# Fitting a nanobody to an archaeal JAB domain

How can a binder cover an oily surface while satisfying the acidic side chains and exposed backbone beside it? This site on an archaeal JAB domain-containing protein mixes all three, and burying a polar group without a partner costs energy.

Target sequence: MSFRFKKELLEALCDACRQVYPNEFLALLGVKKDKGLVEEFVAVPAEFGRNFSSYRLDLLPIDSSIVGSIHSHPSASANPSIQDLKVFARGKVNLIIAFPFDLKTIKAFDNHGKELEIVME

Starting nanobody (VHH): QVQLVESGGGLVQAGGSLRLSCAASGFTIRISNSAWYRQAPGKEREWVAAIKPLIGTTKYADSVKGRFTISRDNAKNTVYLQMNSLKPEDTAVYYCYVNLVGDYWGQGTQVTVSA

Predicted complex (target, then binder):
Amino acid sequence: MSFRFKKELLEALCDACRQVYPNEFLALLGVKKDKGLVEEFVAVPAEFGRNFSSYRLDLLPIDSSIVGSIHSHPSASANPSIQDLKVFARGKVNLIIAFPFDLKTIKAFDNHGKELEIVME
Amino acid sequence: QVQLVESGGGLVQAGGSLRLSCAASGFTIRISNSAWYRQAPGKEREWVAAIKPLIGTTKYADSVKGRFTISRDNAKNTVYLQMNSLKPEDTAVYYCYVNLVGDYWGQGTQVTVSA
């Protein structure tokens, strides 16, 4: 299944990455009525992606609408690390946003780490 | 520096209404997870309502559904909890909670509902 992204969503994610820099930003990506349109996210602590079982998920508004993830790189490279590839396997679509956190620094990947084209609406 | 300032608490008779406000500074509320929690004396803090970033999908605890409404004003960088049909069981200190990179809590505002 291919995903499209609301432009406002991608801009908000970039803004979030800039606001938390130099800390890592991490969020889960969600859909609503249109299951192919990513239009919401839930911010999570950066360590959440490494230790799902150790965090109180009931404190966050996480639900079945989640389809993937986004995290930031403090470098200018949006290429996934080995650790990123392990996390990607849990989602259908995964974004990396690299410094300086603009729309052009975003790369998208499927659950196997294959780069996807970003289609905006 | 992140700061959260709650206001709007007070004493109200059962069946009445209050609106709580949580003014945020030091970050943008629009891109944050926002929620209200409450704690009654001698009880654990419990989640009440949440609003997701951006388009603002909301969620509520069963005990408050249909009576409470969480909302957000991005221009004022403020989250609200409209509490209607208040019951004595709603008496508690209400806390604003925001998550972006970490957990941020307000100092709390007292809500007291008399019979």

Every structure and binding outcome here is computed, not measured. Residues are numbered sequentially along each chain, without an antibody scheme. Each round makes its swaps in the incumbent, the best binder so far, and is judged against it.

## The central strand and its neighbours

Round 1: What does N33→D + I55→A do?

Result: The pair is predicted to destabilize the complex. Binder N33 hydrogen-bonds to the backbone of target A43, while binder I55 rests against target K32 and E39. The variant cannot be placed reliably. Aspartate lacks asparagine's side-chain hydrogen-bond donor, which may matter, but either swap could be responsible.

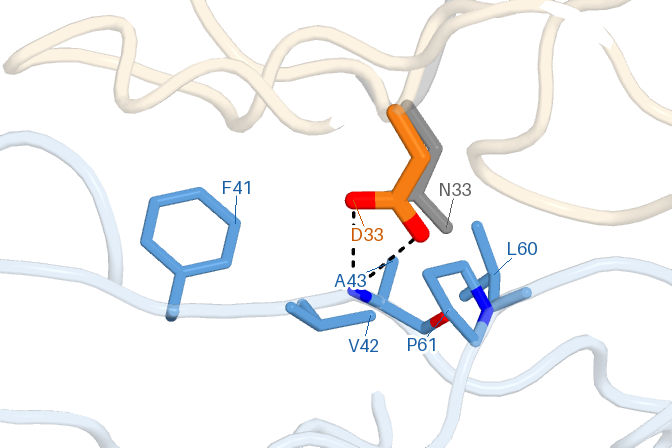
N33→D near target V42, A43 and P61, with the old side chain gray, the new one orange and target residues blue. Only one of the repeated predictions is pictured each time, with dashes for its possible hydrogen bonds; some don't hold up in repeat predictions, and the text doesn't count them.

Round 2: How does P53→T fare?

Result: It is predicted to destabilize the complex strongly. Binder P53 lies against target F41, and with threonine no dependable binding arrangement emerges. Proline may both shape the CDR2 loop and give the aromatic ring a nonpolar partner.

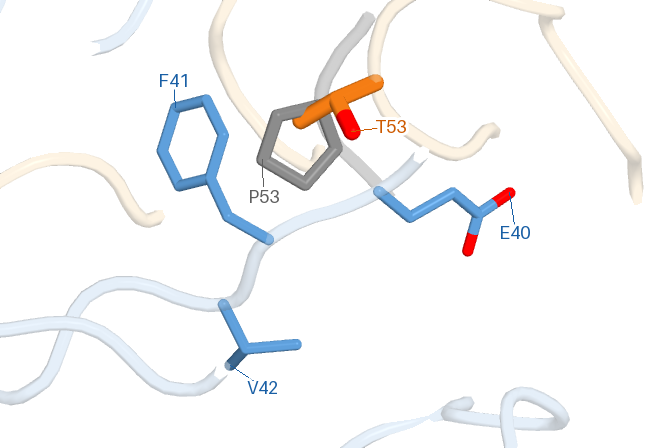
P53→T beside target E40, F41 and V42.

Round 3: What follows from L54→V + V101→P?

Result: Together they are predicted to destabilize the complex. Binder L54 touches target L9, A12 and F41, whereas the shorter valine reaches only F41. Binder P101 preserves the contact with target V20. Elsewhere, binder L100 loses target F25 and binder N99 gains target L60. Thinner hydrophobic coverage is a plausible cause, though neither swap is tested alone.

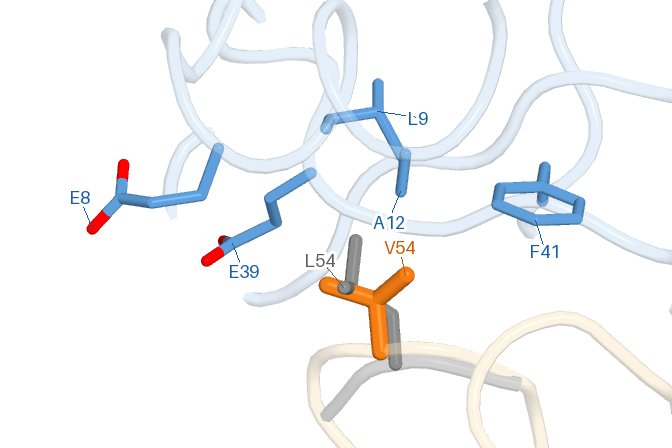
L54→V among target L9, A12 and F41.

Round 4: What happens with N33→I?

Result: The prediction is a large destabilization, with no trustworthy placement of the binder. Isoleucine cannot reproduce asparagine's hydrogen bond to the backbone of target A43, and its branched shape may fit poorly near target P61.

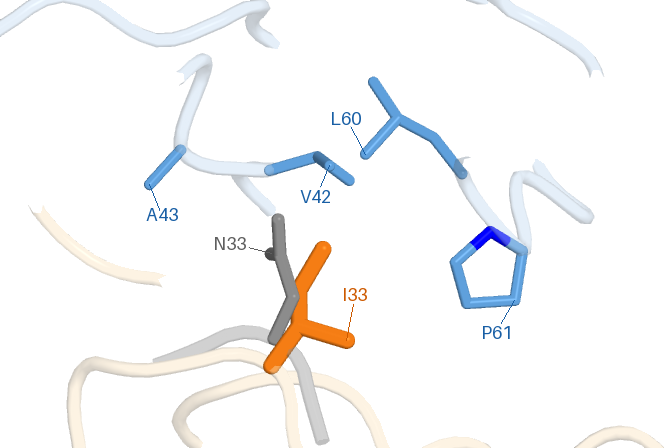
N33→I next to target V42, A43 and P61.

## The helix face and the charged rim

Round 5: What is the effect of R30→M?

Result: This swap is predicted to destabilize the complex. Binder R30 only grazes target A12 and D15, and methionine finds no lasting partner, although binder N99 and V101 pick up target L60 and N23, respectively. The contacts explain little; arginine might offer a longer-range attraction to the acidic target D15.

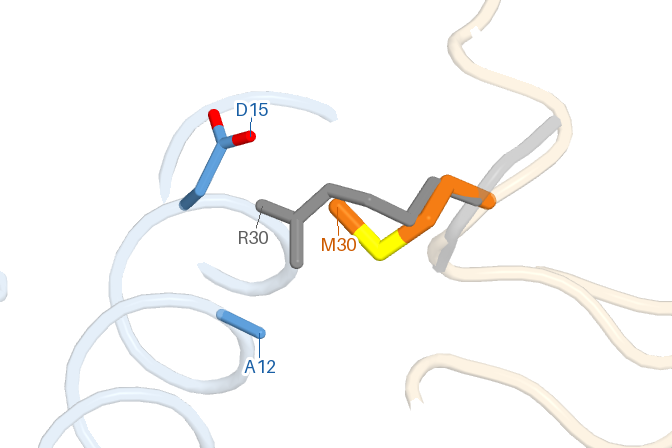
R30→M near target A12 and D15.

Round 6: How does K59→A + V101→Y compare?

Result: Predicted stability is essentially unchanged, so the incumbent stays. Alanine gives up binder K59's marginal contact with target P61, I62 and D63. Tyrosine meets target V20, as valine does. Binder L54 also gains target E8, and binder L100 gains target Q19, without evident net benefit.

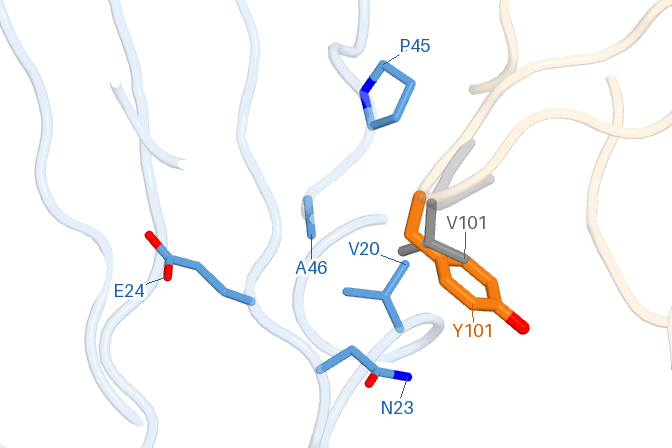
V101→Y beside target V20, N23 and P45.

Round 7: What comes of F27→I + I55→T?

Result: The pair is predicted to stabilize the complex, and both swaps enter the incumbent. Binder position 27 only brushes target Q19 before and after. At binder position 55, isoleucine's contacts with target K32 and E39 give way to a threonine that touches and hydrogen-bonds to target E40. Binder T57 loses its hydrogen bond to target K32, while binder V101 gains target N23. A small hydroxyl-bearing side chain plausibly suits this charged rim, but the credit belongs to the pair.

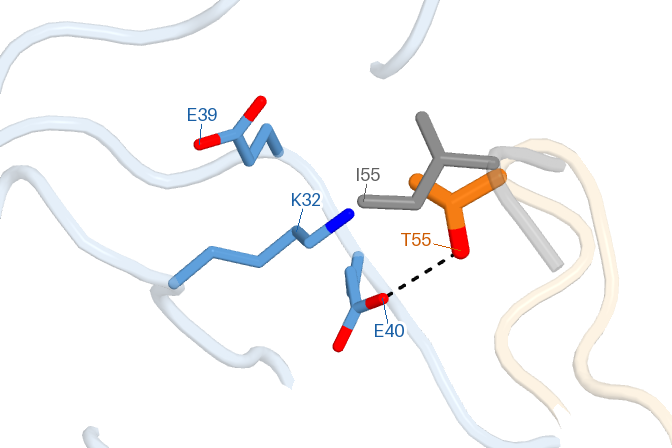
I55→T among target K32, E39 and E40.

Round 8: What does P53→T do in this incumbent?

Result: Again it is predicted to destabilize the complex strongly. Proline's contact with target F41 gives way to an uncertain binding arrangement, suggesting that the preference for proline survives the nearby change in CDR2.

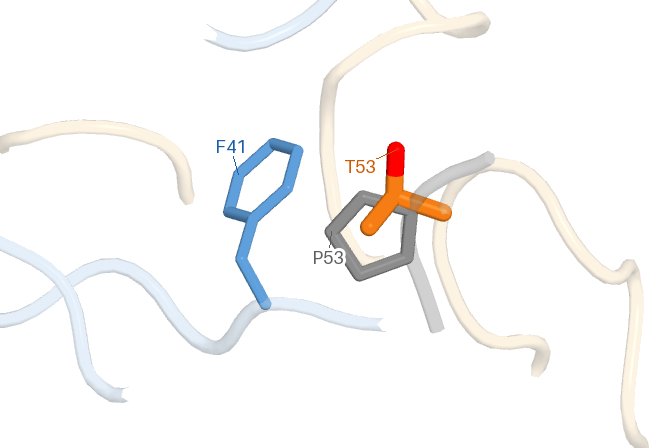
P53→T beside target F41.

Round 9: How does T57→R turn out?

Result: Arginine is predicted to destabilize the complex. It replaces threonine's hydrogen bond to target E40 with salt bridges to target E40 and D63 and a hydrogen bond to target S65. These attractive-looking contacts do not explain the loss. Binder K52 already pairs with those acids, so another long cation may not repay the cost of shedding water and holding still.

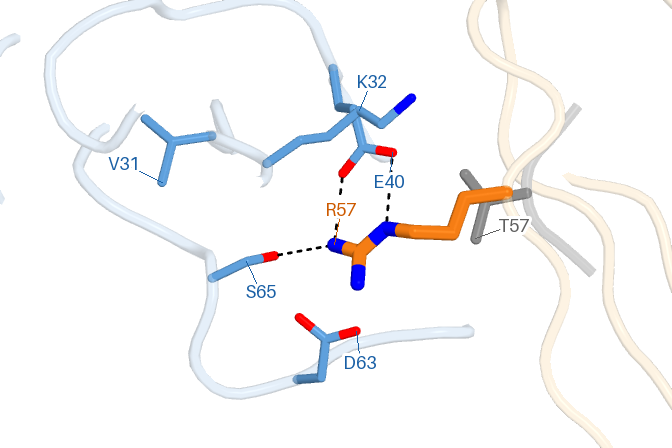
T57→R near target E40, D63 and S65.

Round 10: What changes with L100→K?

Result: The swap is predicted to destabilize the complex. Binder L100 covers target Q19, V20 and F25. Lysine keeps V20 and hydrogen-bonds to Q19 but loses F25, while binder K52 adds a hydrogen bond to target S65. The polar gains apparently cannot replace leucine's fit against this oily patch.

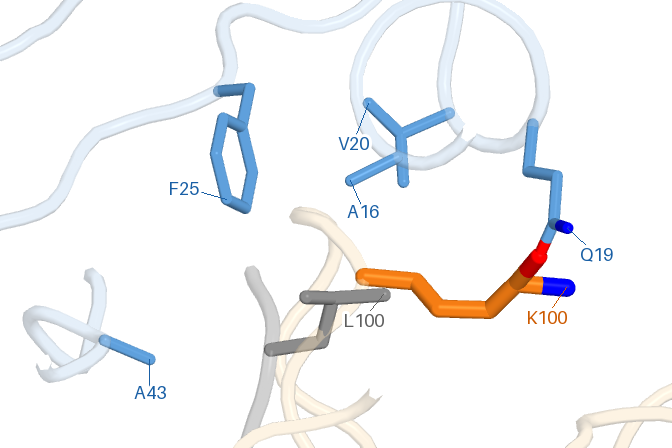
L100→K among target Q19, V20 and F25.

Round 11: Where does I31→V lead?

Result: A destabilized complex is predicted. Binder I31 sits against target A16; valine touches target F41 instead, and binder N33 gains target L60. The smaller side chain probably leaves the helix less well covered.

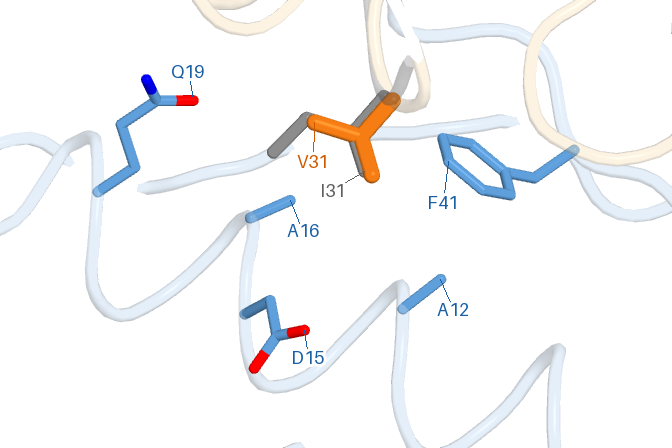
I31→V near target A12, A16 and F41.

Round 12: How about T28→Q?

Result: It is predicted neither to stabilize nor to destabilize the complex appreciably, and is not kept. Both side chains hydrogen-bond to target Q19. Glutamine adds surface contact with that residue, perhaps offset by its greater flexibility.

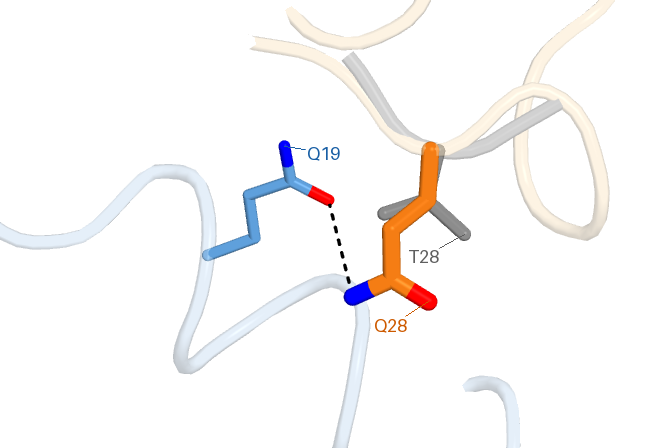
T28→Q beside target Q19.

## The strand edge and adjoining helices

Round 13: What does N33→Y bring?

Result: Tyrosine is predicted to destabilize the complex severely, leaving the binder's position unresolved. Its ring probably cannot fit where asparagine bonds to the backbone of target A43. Like aspartate and isoleucine, it lacks the compact amide that seems suited to this spot.

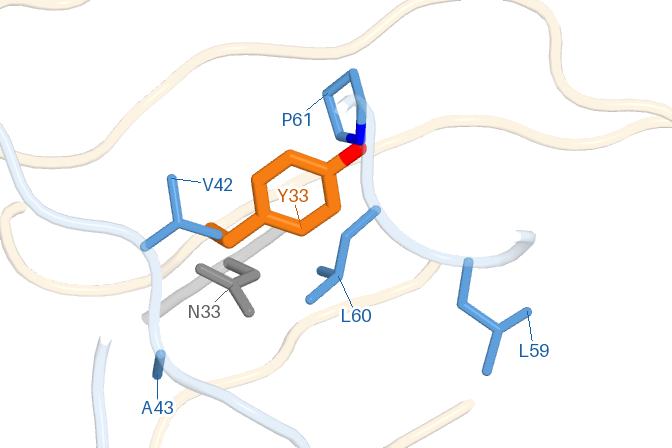
N33→Y near target A43, L60 and P61.

Round 14: How does P53→Y + T55→D fare?

Result: The combination is predicted to destabilize the complex greatly, and yields no reliable model. It removes both the proline against target F41 and the hydroxyl bonded to target E40. Tyrosine may crowd the former and aspartate may repel the latter, but their effects cannot be separated.

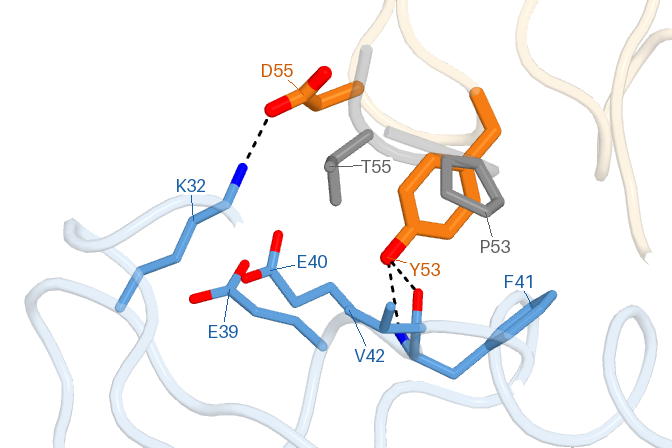
P53→Y + T55→D beside target E39, E40 and F41.

Round 15: What happens with I31→L?

Result: Leucine is predicted to stabilize the complex and is carried forward. It retains isoleucine's contact with target A16 and extends to target A12 and D15. Since the two side chains are isomers, shape is the likely reason: leucine branches farther from the backbone than isoleucine or valine, which may let it span adjacent helical turns.

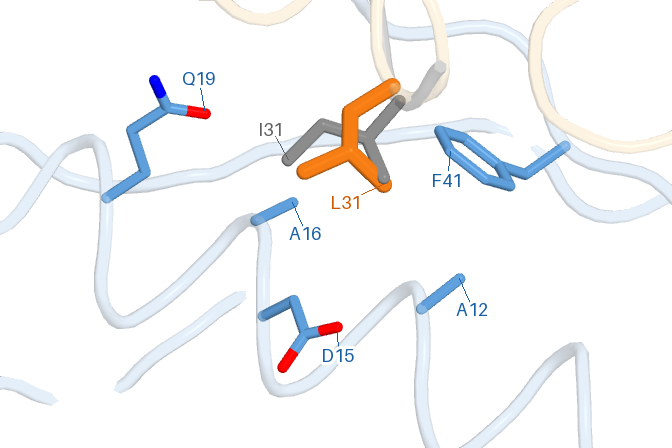
I31→L beside target A12, D15 and A16.

Round 16: What is the effect of D103→E?

Result: The swap is predicted to stabilize the complex and joins the incumbent. Binder D103 hardly reaches target P45, R56 and L59, whereas the longer glutamate settles against target P45, E47 and F48. New hydrogen bonds link binder K59 and N99 to the backbones of target I62 and A43, respectively, and the backbone of binder V101 to that of target A46. This closer fit seems to outweigh the like charge of nearby target E47.

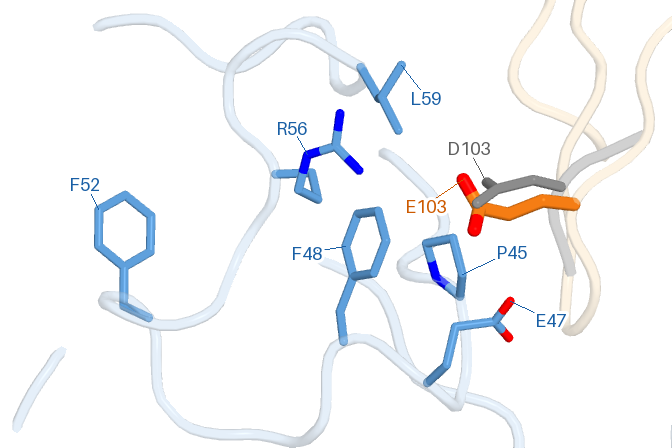
D103→E near target P45, E47 and F48.

Round 17: What follows from L31→M + L54→R?

Result: These swaps are predicted to destabilize the complex strongly, and the variant's contacts cannot be assigned with confidence. In the incumbent, binder L31 covers target A12, D15 and A16, and binder L54 covers target L9, A12 and F41. Burying arginine's charge there could be costly, though methionine may contribute too.

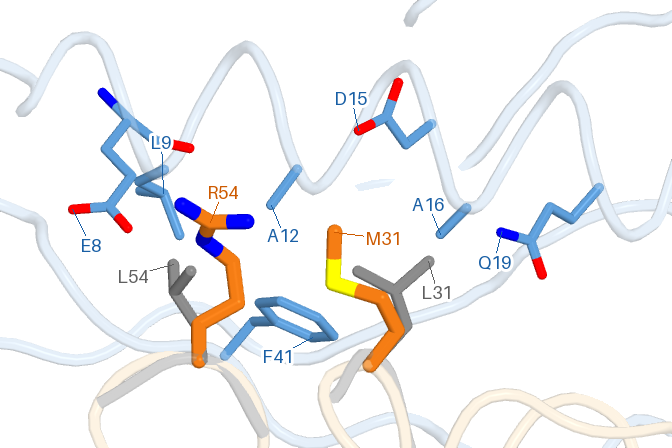
L31→M + L54→R overlaid on the incumbent's pose, near target L9, A12, A16 and F41.

## The interface as a whole

The best design comes from round 16 and carries F27→I + I31→L + I55→T + D103→E. Its interface is modelled confidently, and its complex is predicted to be far more stable than the starting one.

Final sequence: QVQLVESGGGLVQAGGSLRLSCAASGITIRLSNSAWYRQAPGKEREWVAAIKPLTGTTKYADSVKGRFTISRDNAKNTVYLQMNSLKPEDTAVYYCYVNLVGEYWGQGTQVTVSA

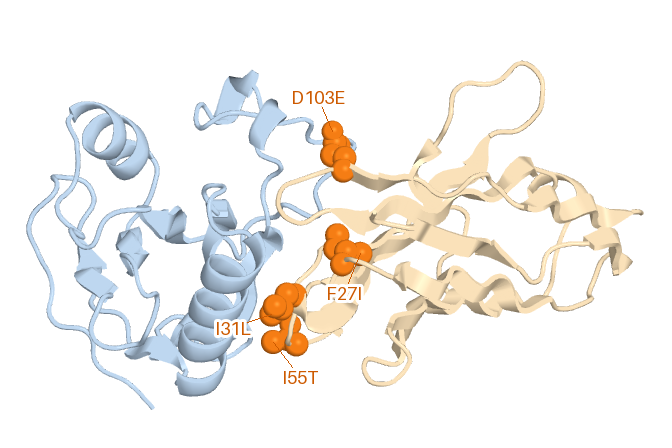
The final complex, with the target pale blue, the binder pale orange and side chains that differ from the start as orange spheres.

The predictions favor well-shaped nonpolar side chains over the target's helix and aromatic rings: binder L31 along target A12 and A16, binder P53 and L54 around target F41, and binder L100 against target V20 and F25.

For the polar surface, they favor a compact amide at binder position 33, bonded to the backbone of target A43. Binder T55, adopted together with I27, and binder T57 offer hydroxyls to target E40, beside the salt bridges of binder K52, which is never varied. Glutamate at binder position 103 provides the reach to target P45 and F48.

The predictions argue against replacing binder N33, P53 or even the peripheral R30, shortening position 31, or putting positive charge at 57 or 100. Changing binder L54 also looks risky, though that evidence comes only from paired swaps. Added polar contacts appear most useful when the nonpolar fit is preserved, and even then they do not guarantee a predicted gain.